Designing a minibinder against a putative acetyltransferase from Marinicella

The surface covered by the binder was a patch of a putative acetyltransferase from Marinicella where a loop met several helices. It offered exposed backbone for hydrogen bonds, a scattering of nonpolar side chains, and several arginines and lysines. All the structures and binding effects described here were predicted by computation, and none was measured.

The target, possibly one domain of the full protein, had this sequence: MTLEMKAEKWHWVEGDLHHQDVRQLLEEHQSRMAEHSPLESRHVLNIQALQRPEISFYSLWSENKLLGCVALKHWQDHLAEIKSMKTSPAFVRRGVGQRLLEYIIETAQSKGYQQLKLETGSMDYFKPARNLYLKHGFEYCEPFGDYVKDPNNVFMCLAL

The starting minibinder, 63 residues long, had this sequence: SNDFLAELDQGMYEEAYDAAARGNPAAARLLAKMDELMDRGESTEAEDAELDRLVEEFRESLQ

Predicted structure:
């Protein structure tokens, strides 16, 4: 008996930074950040920085179509940071952003982290991202690690 | 719908935001509706259908 596979099946890939669709999505992310954030307020990691050992990079796919990506950066003291969360604008209203965030929270928990933190823009352009984090229990917090206060940025945290 | 915020994502908002700034009227309508739903924190089934229609209109406007 042959079981019929579901038509919509998403899968995760770790570390596929050389894939052209992944590079294009990340380049679009950097370009949009440049349009909406001053240089001194930007903290977007380039592709070479995403290859560093403290970075875990994940991408979400439907068959051969890239839906989005997210990274986890290791810090000391059981702290991890969410980096490079980006959804493909071609696949909206499918819950991709929520699935990316759920996955990275689950991953941080499974790796033994006690806090998950992030930096994002304070401007209206970044409102959906802030709302997504708030919905998942993130709260605003003070800058962490090497970050400093910046009126163009907010910092958010989740106890794990 | 209780899941409407899970379907409002940064990628679509960014695209609509930039297109509306360039004068695209379908983008402006979509952006306004996304802002309204985010500010309220909830949507009805009819509003979900309207949002889907506005997304389609926006995508058609880019062709």
């Amino acid at each position: 008996m042959t079981l019929e596979m579901k038509a919509e099946k998403w899968h995760w890939v770790e570390g596929d930074l050389h894939h052209q669709d992944v590079r294009q999505l990340l380049e679009e992310h950097q370009s949009r950040m440049a349009e909406h954030s001053p240089l001194e307020s930007r903290h977007v990691l380039n592709i070479q920085a995403l290859q560093r050992p403290e970075i875990s990079f994940y991408s979400l796919w439907s068959e051969n179509k890239l839906l989005g990506c997210v990274a986890l950066k290791h810090w000391q003291d059981h702290l991890a940071e969410i980096k490079s969360m980006k959804t493909s604008p071609a696949f909206v209203r499918r819950g991709v952003g929520q699935r990316l965030l759920e996955y990275i929270i689950e991953t941080a928990q499974s790796k033994g982290y006690q806090q998950l933190k992030l930096e994002t823009g304070s401007m209206d352009y970044f409102k959906p991202a802030r709302n997504l984090y708030l919905k998942h229990g993130f709260e605003y917090c003070e800058p962490f690690g090497d970050y400093v206060k910046d009126p163009n940025n907010v910092f958010m945290c989740l106890a794990l | 719908s209780n899941d409407f915020l899970a379907e409002l994502d940064q990628g679509m908002y960014e695209e609509a935001y930039d297109a509306a700034a360039r004068g695209n009227p379908a983008a402006a309508r979509l952006l306004a509706k996304m802002d309204e739903l985010m500010d309220r924190g909830e949507s009805t089934e009819a509003e979900d259908a309207e949002l889907d229609r506005l997304v389609e209109e926006f995508r058609e406007s880019l062709q």

The binder consisted of an N-terminal loop followed by three helices. Its loop and first helix lay across the target's loop from T87 to R93 and reached the target's helical residues R32, Y125, P128 and K135. Acidic residues in the second and third helices paired with the target's K127 and R93, respectively. Each trial made one or more swaps in the best design so far and was compared with it.

Trial 1. The swap D18L, in the binder's first helix, reduced predicted binding. D18 had formed a salt bridge with the target's R32 and a hydrogen bond with its H36, although it also lay near the like charge of the target's E35. Leucine could make neither bond, and the variant could not be placed on the target with confidence. In this design, those polar bonds apparently outweighed any relief from repulsion. D18 was kept.

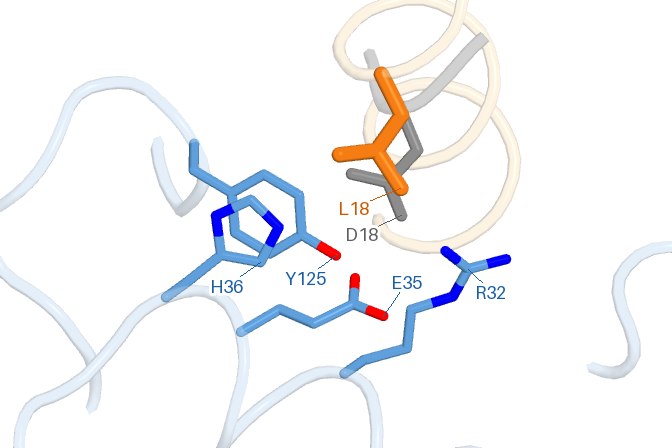
The D18L swap beside the target's R32, E35, H36 and Y125, with the old side chain in gray, the new one in orange and target residues in blue. Throughout, dashed lines are the polar contacts of just the one model drawn; the text goes by what most predictions agree on, which may be fewer bonds.

Trial 2. With E7D, in the N-terminal loop, predicted binding was essentially unchanged. E7 had rested against the target's R93 and formed a salt bridge with it. The shorter aspartate still touched R93, but exchanged the salt bridge for a hydrogen bond to the backbone of the target's G95. The binder's G11 also lost its backbone hydrogen bond to the target's T87. Gains and losses seemed to cancel, and the swap was not carried forward.

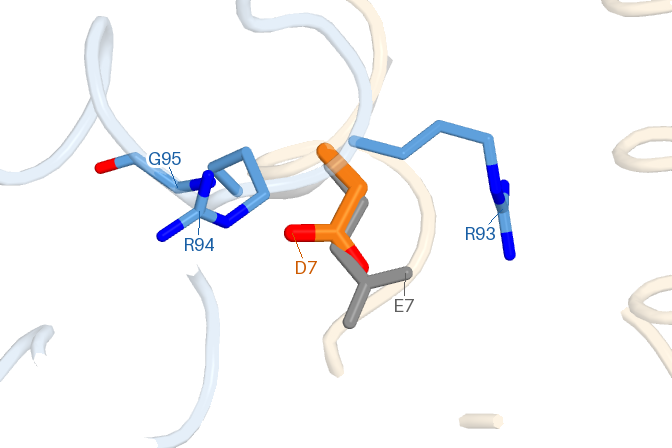
The E7D swap and the target's R93, R94 and G95.

Trial 3. D48E, in the third helix, performed about as well in silico as the starting design. D48 had only grazed the target's R93, and the longer glutamate found no lasting partner. Elsewhere, the binder's F4 came to rest against R93, while its L51 lost touch with that arginine and its A6 left the target's Q98. Lengthening a side chain at the margin of the interface appeared to bring no net benefit, so the starting design remained the best design so far.

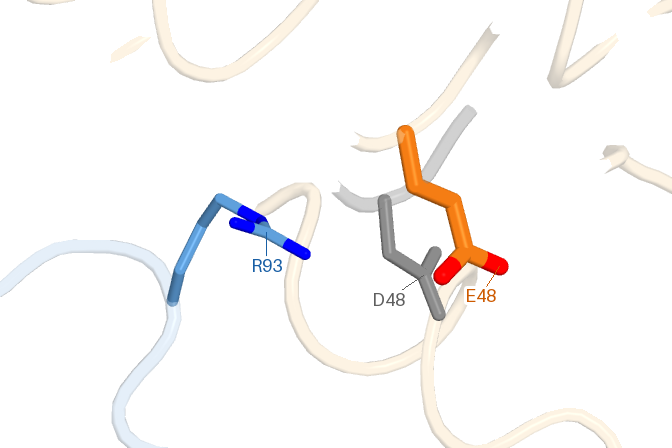
The D48E swap and the target's R93.

Trial 4. Q10R and G11I, made together at the start of the first helix, underperformed in silico. Q10 had hydrogen-bonded to the backbone of the target's Y125 and A129, and the backbone of G11 had bonded to the target's T87. No reliable binding arrangement emerged for the variant. Arginine brought a long, charged side chain to an already basic surface, and isoleucine added branched bulk where glycine had none. Either could have been responsible, and both were dropped.

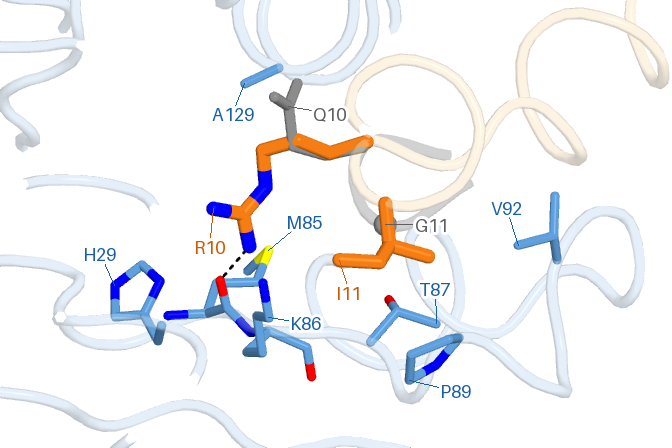
The Q10R and G11I swaps, with target residues including M85, T87, V92 and A129.

Trial 5. Predicted binding was reduced by D18G. Glycine removed the side chain that had bonded to the target's R32 and H36, and it also tends to destabilize a helix. The position of the binder became uncertain, as it had with leucine. The two results suggested that the starting design depended on the polar contacts of D18, which again stayed in place.

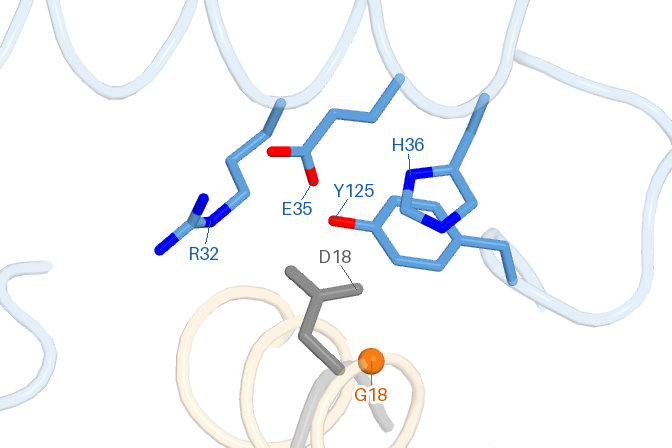
The D18G swap and the target's R32, E35, H36 and Y125.

Trial 6. With Q10F, the modelled interface improved. In place of glutamine's hydrogen bonds to the target backbone, the phenylalanine ring nestled among the target's M85, P128, A129 and L132, and the residue's own backbone bonded to the target's T87. Covering this nonpolar pocket was probably worth more than the bonds given up. The binder's loop adjusted too: D3 gained a salt bridge to the target's K135, L5 met its N131, and D9 bonded to the backbone of its V96. Some packing was lost, including that of the binder's Y13 against the target's Y125 and of its E14 against the target's R32. The F10 variant became the best design so far.

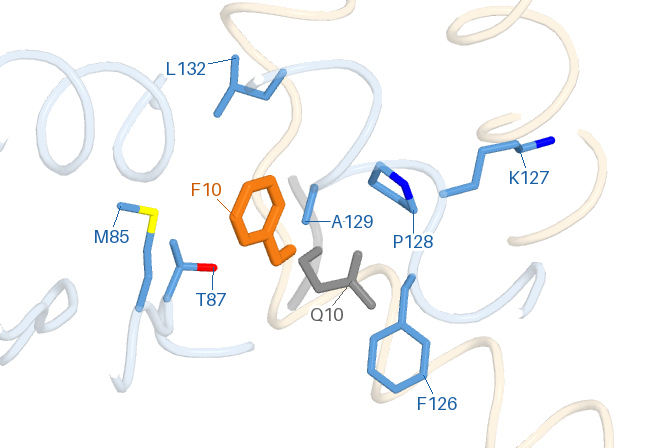
The Q10F swap, with target residues including M85, T87, P128, A129 and L132.

Trial 7. After V55K, in the third helix, the modelled interface deteriorated sharply. V55 had made a nonpolar contact with the target's V92. Lysine gave this up and placed a positive charge near the target's R94, and the binder shifted on the surface. Its Y17 gained contact with the target's D124, but its E7 lost the salt bridge to the target's R93, and its D9 lost hydrogen bonds to the backbone of the target's V96 and G97. Charge repulsion and lost packing together offered a plausible explanation. V55 was retained.

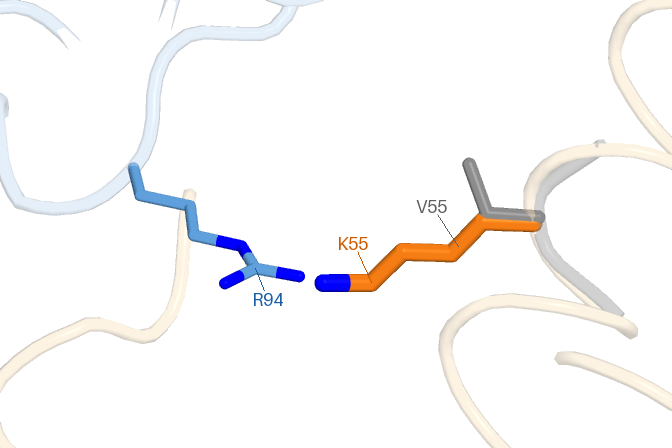
The V55K swap and the target's R94, with the old binder laid onto the new pose.

Trial 8. The combination of F10W and G11V underperformed by a wide margin in silico. F10 had occupied the pocket lined by the target's M85, P128, A129 and L132, with G11 bonded through its backbone to the neighbouring T87. Both swaps added bulk, and the prediction no longer settled on a convincing complex. Tryptophan might have been too large for the pocket, or valine might have crowded the target's loop. This second setback with a branched residue at position 11 hinted at crowding, but that position was never changed alone. Neither swap was kept.

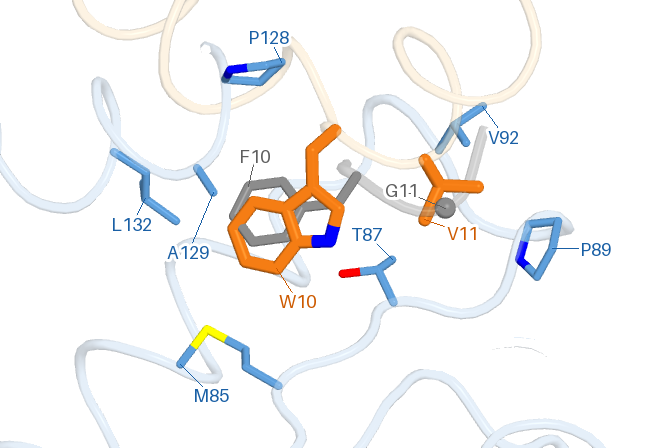
The F10W and G11V swaps, with target residues including M85, T87, P128, A129 and L132.

Trial 9. E14Q and D18L, a helical turn apart, greatly improved predicted binding. E14 had touched the target's Y125, formed a salt bridge with its K86 and made a backbone hydrogen bond with its R32, whereas Q14 kept only the contact with Y125. L18 exchanged aspartate's polar bonds for packing against the target's R32, H36 and Y125, and removed the negative charge near its E35. Meanwhile, the binder's E15 took up a salt bridge with R32, and its Y17 left H36 and gained contact with the target's D124. This face of the helix had become less acidic while still supplying a partner for the arginine, which may explain the gain. D18L alone had underperformed in trial 1, so its effect apparently depended on Q14, F10 or both. Neither swap could be credited separately, and both entered the best design so far.

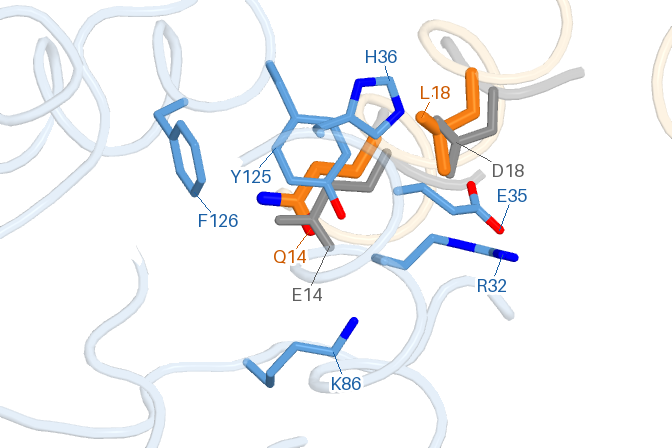
The E14Q and D18L swaps and the target's R32, E35, H36, K86, Y125 and F126.

Trial 10. Q14G caused a large reduction in predicted binding. Q14 had lain against the ring of the target's Y125, and without that side chain the binder had no dependable placement. The lost contact, the greater flexibility of glycine within the helix, or both could account for the result. Glutamine stayed.

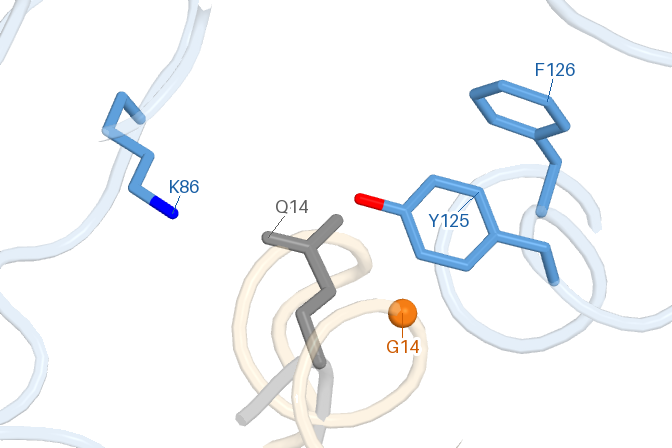
The Q14G swap and the target's K86, Y125 and F126.

Trial 11. D52V, in the third helix, outperformed the best design so far in silico. D52 had formed a salt bridge with the target's R93, while valine made no persistent contact with the target. The gains appeared at the binder's D9, which now lay against the target's F91 and R93 and bonded to the backbone of R93, although it lost some contact with the target's G95 and G97. The binder's D48 also stopped packing against R93. Releasing the arginine from one of its acidic partners may have let the two loops fit together differently, but the contacts did not clearly explain the improvement. V52 was carried forward.

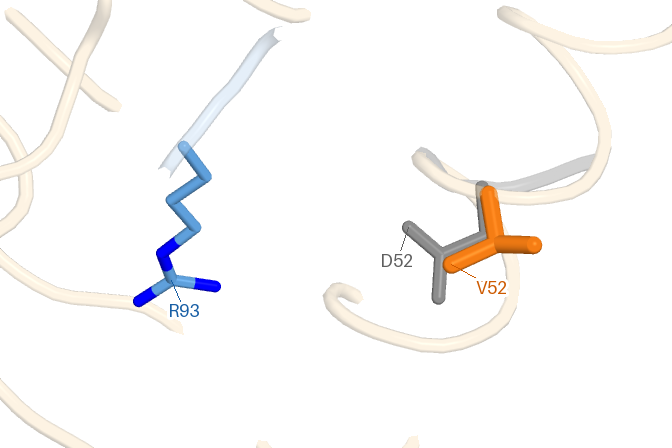
The D52V swap and the target's R93.

Trial 12. The modelled interface deteriorated markedly with E7L in the loop and E15K in the first helix. L7 touched the target's R93 and kept a backbone hydrogen bond to its G95, but lost the salt bridge to R93 and the backbone bond to the target's R94. K15 still lay against the target's P89, but could not replace glutamate's salt bridge to the target's R32. The binder's S43 also lost a hydrogen bond to R93. Each swap deprived a target arginine of an acidic partner, a likely cost that could not be divided between them. Both were discarded.

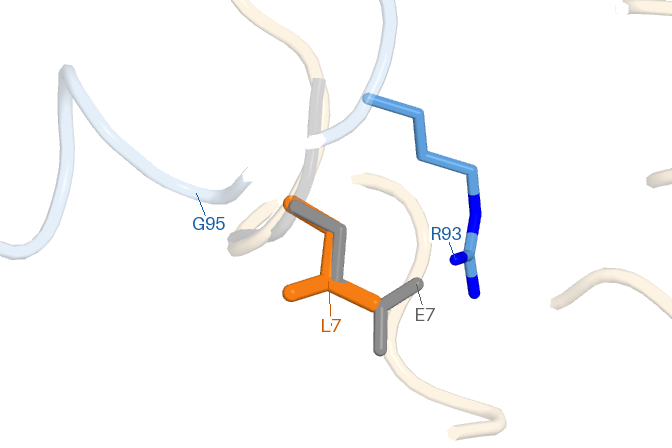
The E7L swap and the target's R93 and G95.

Trial 13. L8V in the loop, paired with Q14W in the first helix, strongly underperformed in silico. L8 had touched the target's P128 and Q14 its Y125, and the variant yielded no trustworthy model of the complex. The shorter valine might have fallen short of the proline, or the large tryptophan might not have fitted beside the tyrosine. The trial could not distinguish these possibilities, and L8 and Q14 remained.

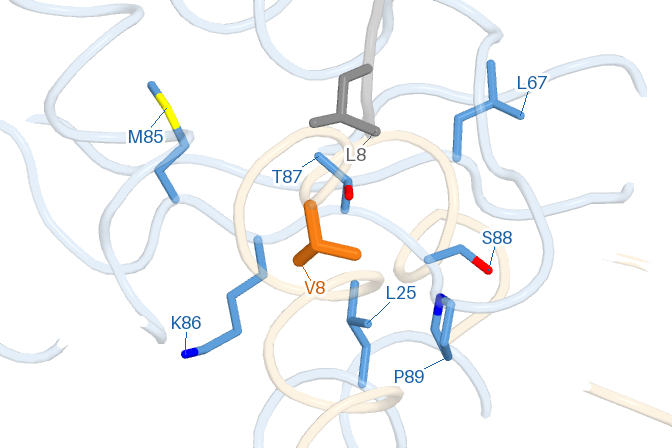
The L8V swap, with the variant laid onto the earlier design's pose and target residues including M85, K86, T87 and P89.

Trial 14. Predicted binding was greatly reduced by D9A in the loop together with D48L in the third helix. D9 had sat against the target's loop, hydrogen-bonding to the backbone from V92 through V96, and D48 by now formed a salt bridge with the target's R93. An aspartate can accept hydrogen bonds from a run of backbone NH groups, which the methyl group of alanine cannot do. With both acids gone, the binder could not be positioned reliably. The extensive contacts of D9 made its loss the likelier cause, although it was not tested alone. Both aspartates were kept.

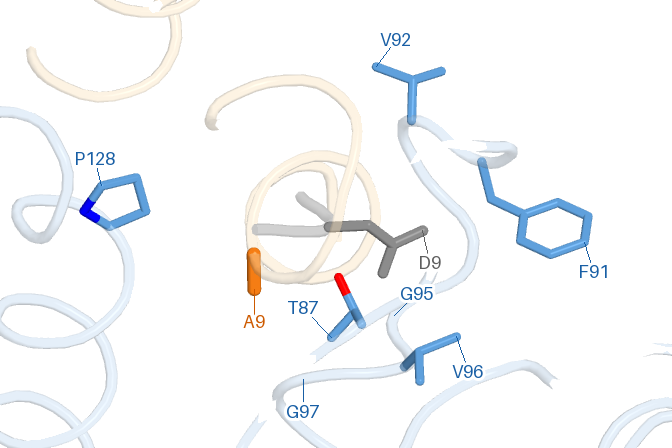
The D9A swap, with the variant laid onto the earlier design's pose and target residues including F91, V92, G95, V96 and G97.

Trial 15. The single swap Y17L, in the first helix, led to a steep deterioration of the modelled interface. Y17 had rested against the target's D124 and Y125, and with leucine the mode of binding became uncertain. Nonpolar character alone was apparently insufficient here, perhaps because leucine lacked the reach and flat face of the aromatic ring. Tyrosine was retained.

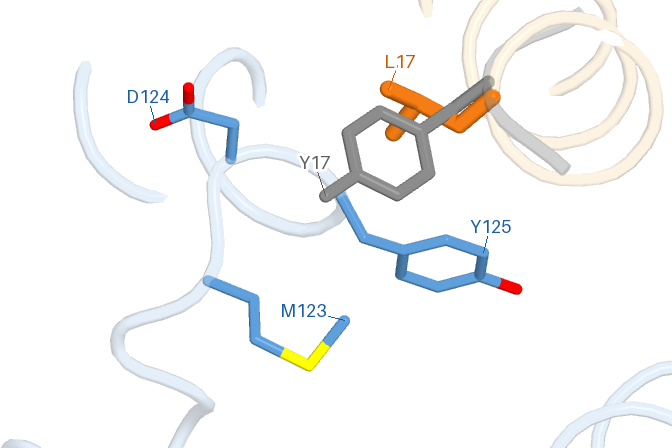
The Y17L swap and the target's M123, D124 and Y125, with the variant laid onto the earlier design's pose.

Trial 16. E7D was tried again, now in a design carrying F10, Q14, L18 and V52, and predicted binding was sharply reduced. Like glutamate, D7 formed a salt bridge with the target's R93 and backbone hydrogen bonds with its R94 and G95. It also lay against R93, while the binder's D9 lost its own packing against that residue. These small changes did not explain so large an effect. Since the same swap had been neutral in trial 2, side-chain length at this position seemed to matter differently in the altered binder. E7 stayed.

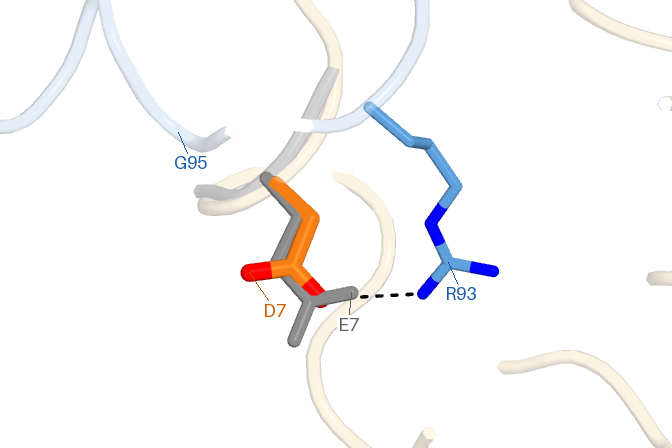
The E7D swap and the target's R93 and G95.

Trial 17. Q14L in the first helix and M38H in the second together underperformed badly in silico. Q14 had contacted the target's Y125, and M38 had lain across its K127 and P128. No well-supported placement was found for the variant. Histidine is more polar and less flexible than methionine and might have fitted that surface poorly, while leucine changed both shape and polarity at position 14. Their effects could not be separated, and neither was adopted.

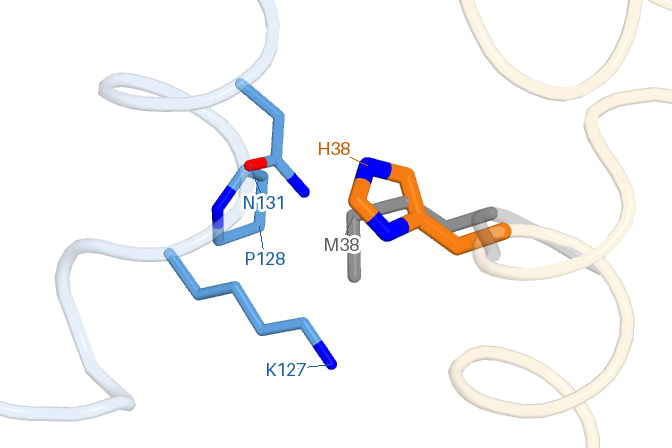
The M38H swap and the target's K127, P128 and N131, with the variant laid onto the earlier design's pose.

The best design overall was the one from trial 11, which combined Q10F, E14Q, D18L and D52V. It far outperformed the starting design in silico, and its interface was predicted with confidence.

Its sequence was: SNDFLAELDFGMYQEAYLAAARGNPAAARLLAKMDELMDRGESTEAEDAELVRLVEEFRESLQ

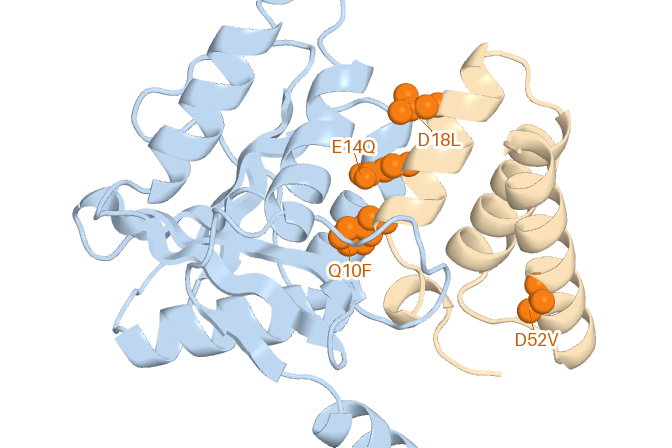
The whole final complex, with the target in pale blue, the binder in pale orange and the side chains that differ from the start as orange spheres.

At the centre of the interface, the predictions favored a short stretch of the binder with three distinct kinds of residue. Aspartate at position 9 bonded to the backbone of the target's loop, phenylalanine at 10 filled the pocket formed by the target's M85, P128, A129 and L132, and glycine at 11 lay close to the target's T87. The case for F10 rested on a single swap, whereas D9 and G11 were supported by their contacts and by paired swaps only.

Around the target's Y125, the predictions favored glutamine at binder position 14, tyrosine at 17 and leucine at 18, with the leucine helping only in the company of F10 and Q14. Nonpolar contacts from the binder's V55 to the target's V92, and from its L8 and M38 to the target's P128, extended the interface. Acidic side chains met the target's basic residues: E7 and D48 paired with R93, E15 with R32, D35 and D39 with K127, and D3 with K135. Not every salt bridge was worth keeping, however, since valine was preferred to aspartate at binder position 52.

The changes to avoid, according to the predictions, were a positive charge near the target's R94, glycine in place of the contact residues at binder positions 14 and 18, leucine in place of Y17, and shortening E7 in the final design. Paired swaps also cautioned against extra bulk at positions 10 and 11 and against removing the acids at 7 and 15 together. Because D18L and E7D each fared differently in different designs, these preferences held most firmly in the sequence where they were found.